A tryptophan is the most distinctive residue of this site on the target, a Nudix hydrolase domain-containing protein from Actinomycetota. It lies on a strand that offers its backbone for pairing, near a patch of methionine, valine and leucine side chains. The starting design is a 72-residue minibinder.

Target sequence: MNEHGRAAALRQGALRSFGRLPKPLSRLVTRVVSPSWMAGAVALIEWDGRWLMVDPVYREGWTLPGGLLDRGETPAEAIKREFVEELGIDLDVHGVQPWVLMDSAMRRIDVVFHATIAEDVDPSSITIRTPELVAVGWFSPDDLPQTDQEAGDVISLIKQVRAGGSGLLVR

Starting binder sequence: MSAVEEALAYARAGYRAALEFYDDDGRPVMRVDFSAAASDGSGDVSATLTVHRSDSPSPYRVYAVFSDEPRR

Co-folded model of the target and the binder:
């Protein structure tokens, strides 16, 4: 397939779909996606080949730990706060380039950190620190507990990356 | 074709494409830049997240930004 022909066709299709727009002075085109997107942060923590997962009261299944961003937080700050609040541990996400999960229908972006727990934390001693969780545990990625669709999408992204794929999944 | 799908198609074709997230006051909060490993349209698209500010709560307004100038 000819890259120049495909690129030209994509631009022409975009103009037809939204009507003609003047090109910006910097040769950029802007399209409205949606006025209302939520953002969350999630962390993958590995220990002895197993993944740290939690069983929240408000969801139908296990998930990786995380939550929505609060006022005044970057994604990195949000995931660190969630781990302190939910599990009483500090995460090291310094310098970590996260993976991105987006769901256009749900208008949700999740920022997924492959992070480590502090060296002075005993992974076997991690316990629940909030009534919002029923359980916490370490699970083999080959034998994960039941999850809901949202957690399933995060797991799919992680498995994609581990198989050599990109750090982006769009649903 | 949605604007997100259009941005991904541009990225696969080797052009600059991104999503920009803004708060209710029109201030930029974060940006997701798309890039493809292969320029033949067959490869995966990677994302790079840039955070601009931390004091803006969700929900955000999202825009797709495209360039007709290929990225190296």
């Amino acid at each position: 397939m000819n890259e120049h022909g495909r690129a030209a066709a994509l631009r022409q299709g975009a103009l037809r779909s939204f009507g003609r727009l003047p090109k910006p002075l910097s040769r950029l085109v802007t399209r409205v996606v949606s006025p209302s997107w939520m953002a969350g942060a999630v962390a993958l923590i590995e220990w002895d080949g197993r993944w740290l997962m939690v069983d929240p009261v408000y969801r139908e299944g296990w998930t990786l730990p995380g939550g929505l961003l609060d006022r005044g937080e970057t994604p990195a700050e949000a995931i660190k706060r969630e781990f302190v609040e939910e599990l009483g541990i500090d995460l090291d996400v310094h310098g970590v380039q996260p993976w991105v999960l987006m769901d256009s229908a749900m208008r949700r972006i999740d920022v997924v950190f492959h992070a480590t727990i502090a060296e002075d934390v005993d992974p076997s001693s991690i316990t629940i620190r909030t009534p919002e969780l029923v359980a916490v545990g370490w699970f083999s990625p080959d034998d994960l507990p039941q999850t809901d669709q949202e957690a399933g999408d995060v797991i799919s992204l992680i498995k994609q990356v581990r198989a050599g794929g990109s750090g982006l999944l769009v649903r | 074709m949605s604007a997100v799908e259009e941005a991904l198609a541009y990225a696969r074709a080797g052009y600059r494409a991104a999503l920009e997230f803004y708060d209710d006051d029109g201030r930029p909060v974060m940006r997701v830049d798309f890039s493809a490993a292969a320029s033949d349209g067959s490869g995966d698209v990677s994302a790079t997240l840039t955070v601009h500010r931390s004091d803006s709560p969700s929900p955000y307004r999202v825009y797709a930004v495209f360039s007709d100038e290929p990225r190296r």

Each round makes swaps in the template, the best design up to that point. All structures, and every gain or loss in binding, are computed and have not been checked by experiment.

## Round 1: Glu6 and Phe21

Swapping Glu6 to Met in the binder's first helix and Phe21 to Trp in its first strand is predicted to impair binding severely. In the template, Glu6 only grazes target Arg31, while Phe21 rests against target Trp37 and Ile109. The larger indole may crowd this hydrophobic contact, but the variant cannot be placed reliably and neither swap is tested alone.

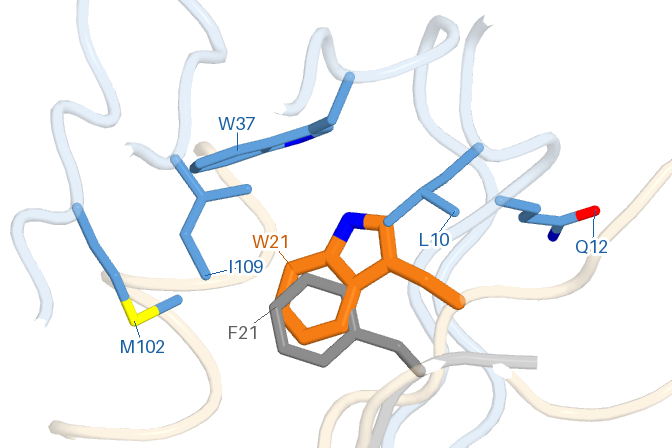
Phe21 to Trp near target Trp37, Met102 and Ile109, with the old side chain gray, the new one orange and target residues blue. Dashes in these pictures mark polar contacts in a single prediction; only those that persist from model to model count as bonds in the text.

## Round 2: Leu19

With Leu19 to Pro, predicted binding is far weaker. Leu19 extends from the first strand to target Met102, and no dependable complex emerges after the swap. Proline lacks an amide hydrogen and restricts the backbone, so it probably disturbs the strand as well as this contact.

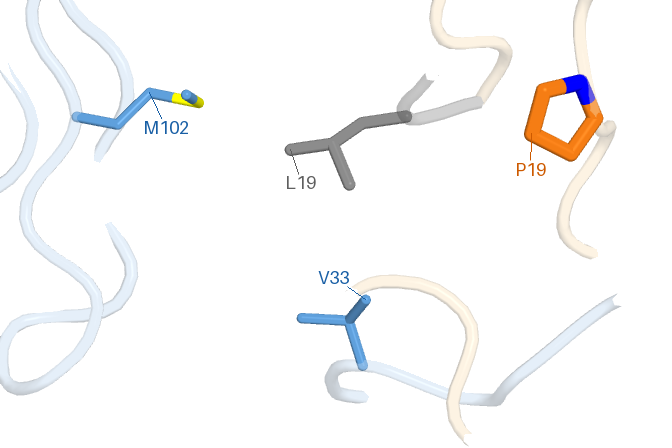
Leu19 to Pro, overlaid on the template's pose, with target Val33 and Met102.

## Round 3: Tyr63 and Phe66

Tyr63 to Val with Phe66 to Pro, both in the fourth strand, ranks worse. Tyr63 originally lies against target Thr30 and Val32, and Phe66 touches target Val29 and Arg31 while pairing with the Val29 backbone. The variant binds in a different modelled pose, where Val63 makes a backbone hydrogen bond to target Ser166 and Pro66 has no lasting partner. Disrupted strand pairing is a plausible cause.

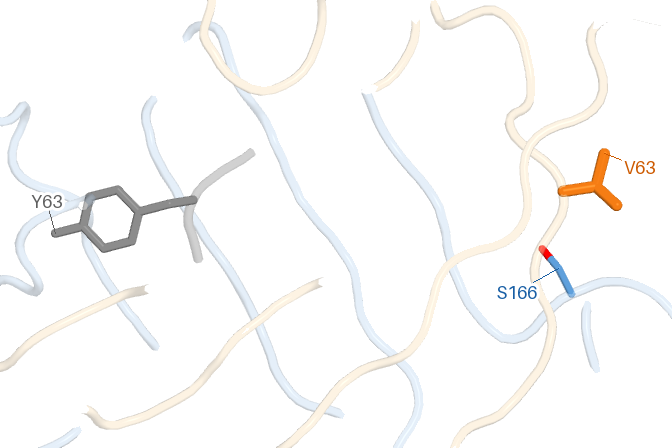
Tyr63 to Val beside target Ser166, with the template overlaid on the variant's pose.

## Round 4: Asp44 and Arg61

Asp44 to Asn in a loop, combined with Arg61 to Met in the fourth strand, comes out far behind in the prediction. The original residues contact target Ser166 and Pro35, respectively. Both swaps remove a charge, but without a trustworthy pose the contacts cannot explain the loss.

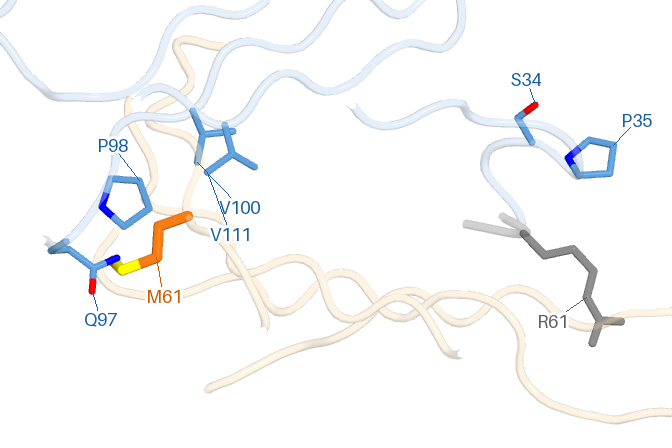
Arg61 to Met, overlaid on the template's pose, with target residues including Ser34 and Pro35.

## Round 5: Met1 and Ser46

Met1 to Trp at the amino terminus and Ser46 to His in the third strand are together predicted to improve binding. Position 1 has no persistent target contact in either form. Ser46 only brushes target Ser166 and Leu168, whereas the larger histidine settles against Ser166. Binder Val4 also gains contact with target Trp37, and binder Arg53 hydrogen-bonds to the backbone of target Gly72. This round cannot divide the credit, and both swaps enter the template.

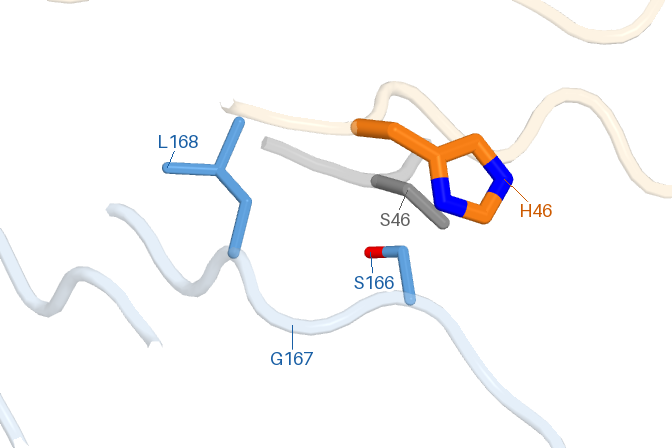
Ser46 to His beside target Ser166, Gly167 and Leu168.

## Round 6: Pro59

Pro59 to Arg, in the loop before the fourth strand, ranks better and is carried forward. Both residues lie against target Ser36 and Met38, but nearby bonds rearrange. Binder Ser54 trades a backbone bond with target Gly72 for one with Glu73, and binder Ser56 bonds to the backbones of both. Binder Arg53 loses its bond to Gly72 and its salt bridge with target Glu77. Arginine may let the loop settle differently while preserving packing through its long aliphatic stem.

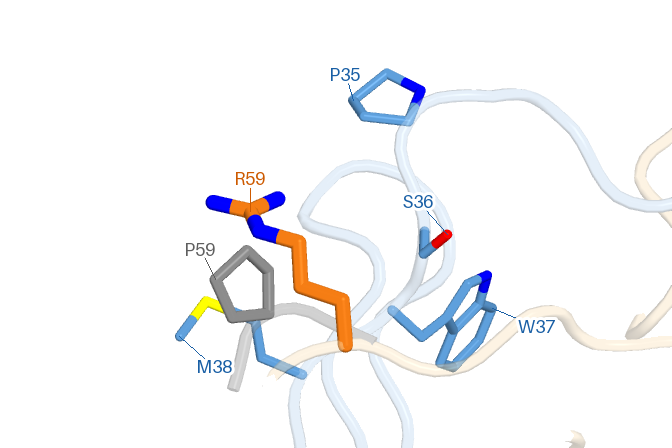
Pro59 to Arg beside target Pro35, Ser36, Trp37 and Met38.

## Round 7: His46

Returning His46 to Ser leaves predicted binding essentially unchanged. Contact with target Ser166 fades to a light touch on Ser166 and Leu168, so the histidine's packing appears to add little here. The template keeps His46.

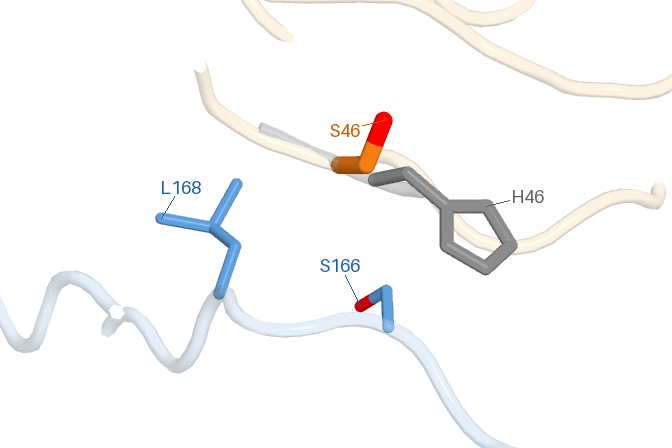
His46 to Ser beside target Ser166 and Leu168.

## Round 8: Val4 and Tyr10

Predicted binding is weaker after the helix swaps Val4 to Ala and Tyr10 to Phe. Val4 leans on target Trp37, while alanine only skims target Met102, Ser104 and Val170. Position 10 moves from target Leu15 to Ala14 and Phe18. Lost hydrophobic bulk at position 4 may be responsible, though the missing tyrosine hydroxyl could also matter.

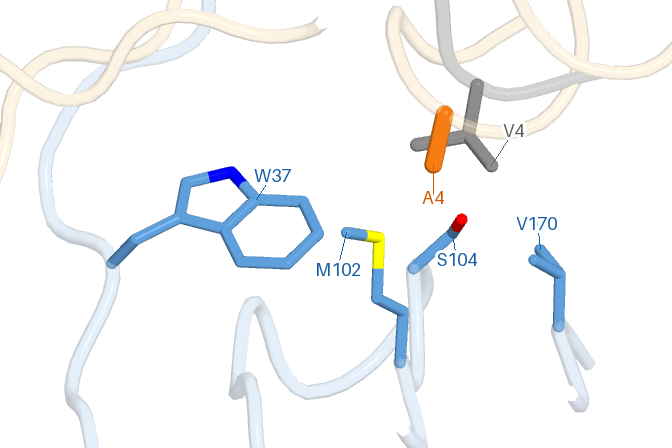
Val4 to Ala among target Trp37, Met102, Ser104 and Val170.

## Round 9: Ala3

Ala3 to Tyr, also in the helix, comes out behind in the prediction. Alanine meets target Arg31, and tyrosine extends this to Val32 and Val33. Binder Tyr10 and Arg61 also reach target Pro22 and Pro35, respectively, and binder Arg59 bonds to the backbone of target Ser36. These gains leave the outcome unexplained: more contact need not mean a better fit.

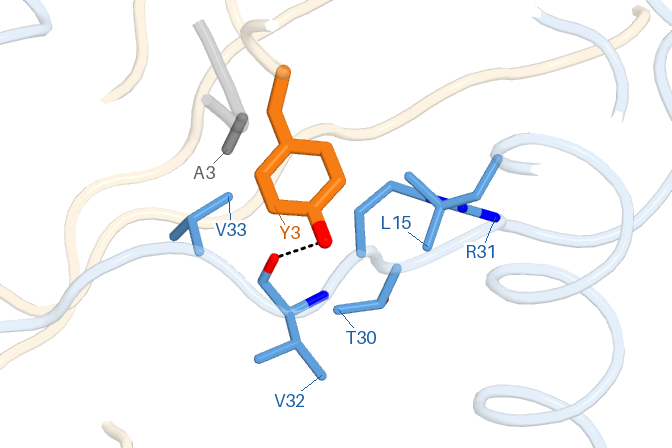
Ala3 to Tyr near target Arg31, Val32 and Val33.

## Round 10: Tyr63 and Ala64

Tyr63 to Ala with Ala64 to Ile ranks about level with the template, which is retained. Position 63 largely releases target Val32, while position 64 goes from glancing contact to a backbone bond with target Arg31. Binder Val4 and Phe21 gain contact with target Met102, and binder Asp68 with target Arg27. The changes may offset each other, or each may matter little.

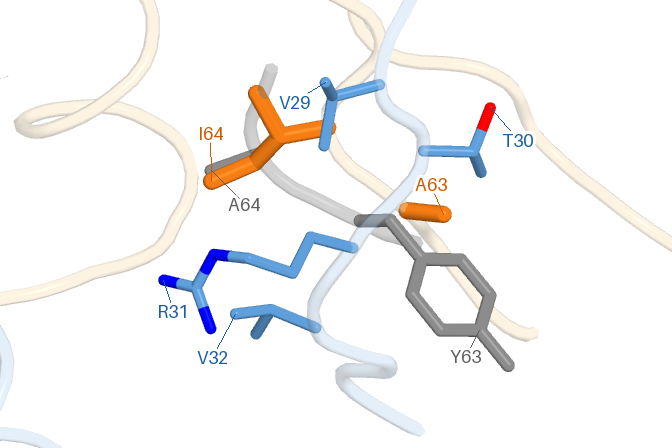
Tyr63 to Ala and Ala64 to Ile along target Val29, Thr30, Arg31 and Val32.

## Round 11: His46 and Arg59

Combining His46 to Ser with Arg59 to Gly is predicted to impair binding greatly. Ser46 again sits loosely by target Ser166 and Leu168. Glycine gives up the packing against target Ser36 and Met38, scarcely reaching Trp37 and Met38, although binder Tyr63 gains contact with target Arg31. Because the serine swap alone is neutral, glycine is the likely cause, perhaps by removing a side chain and loosening the loop.

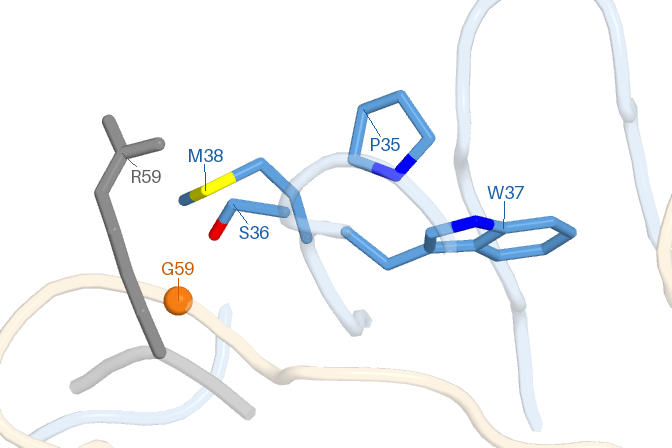
Arg59 to Gly beside target Ser36, Trp37 and Met38.

## Round 12: Tyr15 and Arg59

The loop swaps Tyr15 to Phe and Arg59 to Trp rank worse. The pose shifts, and position 15 moves from the fringe of target Leu15 and Arg16 onto Ala7. Trp59 still covers target Ser36 and Met38. Its rigid ring may suit them less than a flexible, charged arginine, but the two swaps cannot be separated.

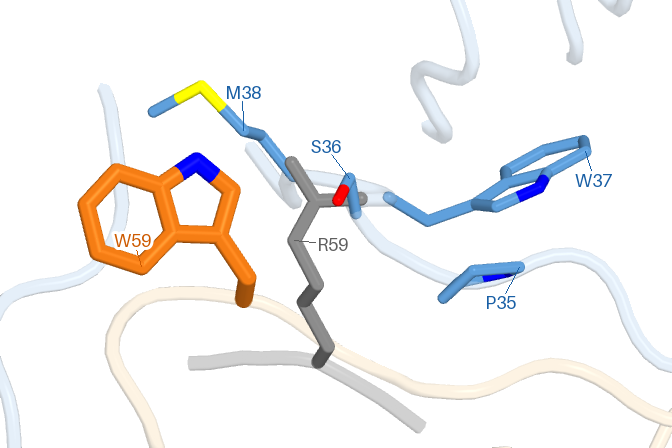
Arg59 to Trp beside target Ser36, Trp37 and Met38.

## Round 13: Ala3 and Arg59

With Ala3 to Leu and Arg59 to Pro, predicted binding is much weaker. Position 3 leaves target Arg31 and hardly reaches Val32. Proline keeps contact with target Ser36 and Met38, but the binder shifts: its Ala47 and Leu49 part from target Val100 and Pro98, and its Ser54 loses the backbone bond to target Glu73. This agrees with the advantage of arginine over proline in round 6.

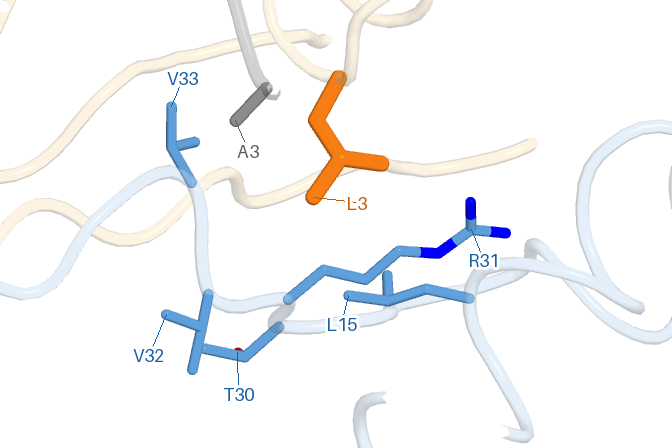
Ala3 to Leu near target Arg31, Val32 and Val33.

## Round 14: Ala3 and Tyr63

Ala3 to Leu with Tyr63 to Ala comes out ahead in the prediction, and both swaps join the template. The positions exchange partners, with residue 3 moving from target Arg31 to Val32 and residue 63 doing the reverse. Removing the tyrosine ring may make room for leucine against the hydrophobic valine. That would fit the lack of benefit when either swap has another companion, though neither is tested alone.

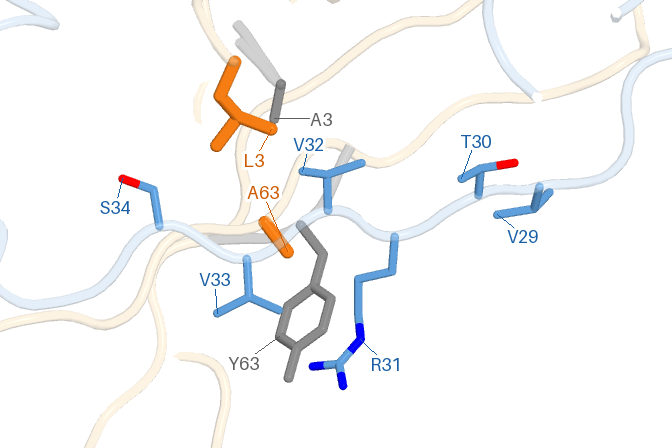
Ala3 to Leu and Tyr63 to Ala along target Val29 through Ser34.

## Round 15: Ala64

Ala64 to Glu ranks far worse and is not kept. Ala64 pairs with the backbone of target Val32, whereas glutamate holds no stable contact, and binder Val4 loses target Ser104. Since isoleucine appears tolerated in round 10, charge beside this largely nonpolar strand is a likelier difficulty than size.

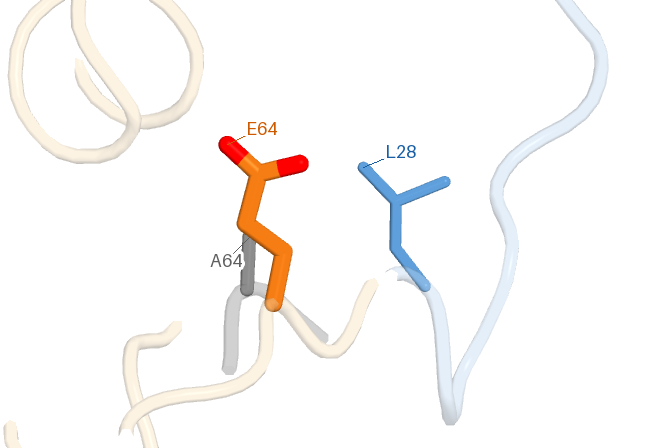
Ala64 to Glu with target Leu28, the template overlaid on the variant's pose.

## What the target favors

The best design comes from round 14 and ranks far better than the start, with a confidently predicted interface. It carries Met1 to Trp, Ala3 to Leu, Ser46 to His, Pro59 to Arg and Tyr63 to Ala.

Final binder sequence: WSLVEEALAYARAGYRAALEFYDDDGRPVMRVDFSAAASDGSGDVHATLTVHRSDSPSRYRVAAVFSDEPRR

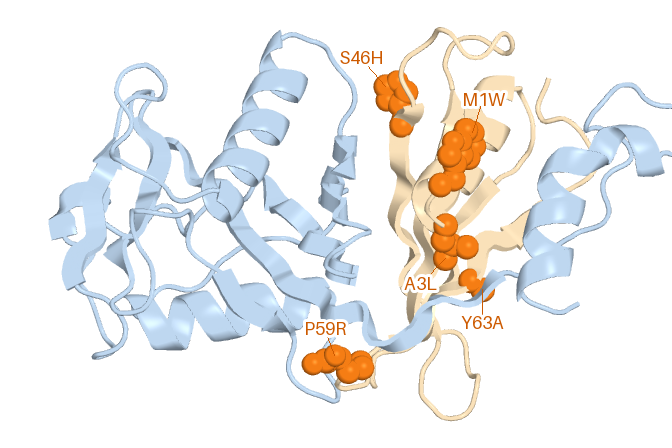
The final complex, with the target pale blue, the binder pale orange and side chains that differ from the start as orange spheres.

The predictions favor a binder that combines strand pairing with hydrophobic packing. Binder Tyr60, Val62 and Ala64 bond to the target backbone between Val32 and Trp37, while binder Ser54 and Ser56 hold the target loop at Gly72 and Glu73. Nonpolar side chains at binder positions 4, 19, 21 and 34 cover the patch around target Trp37 and Met102, and those at 45, 47 and 49 meet target Leu168, Val100 and Pro98, although several of these positions are never varied.

Among the residues tried, the predictions prefer arginine at binder position 59, leucine at 3 paired with a small residue at 63, and an uncharged residue at 64. Position 46 accepts serine or histidine. They disfavor proline in the contacting strands, glycine or proline at 59, tyrosine at 3 and glutamate at 64. Less certainly, because the evidence comes from paired swaps, they also argue against shrinking Val4, neutralizing Asp44 and Arg61 together, or placing tryptophan at 21 or 59.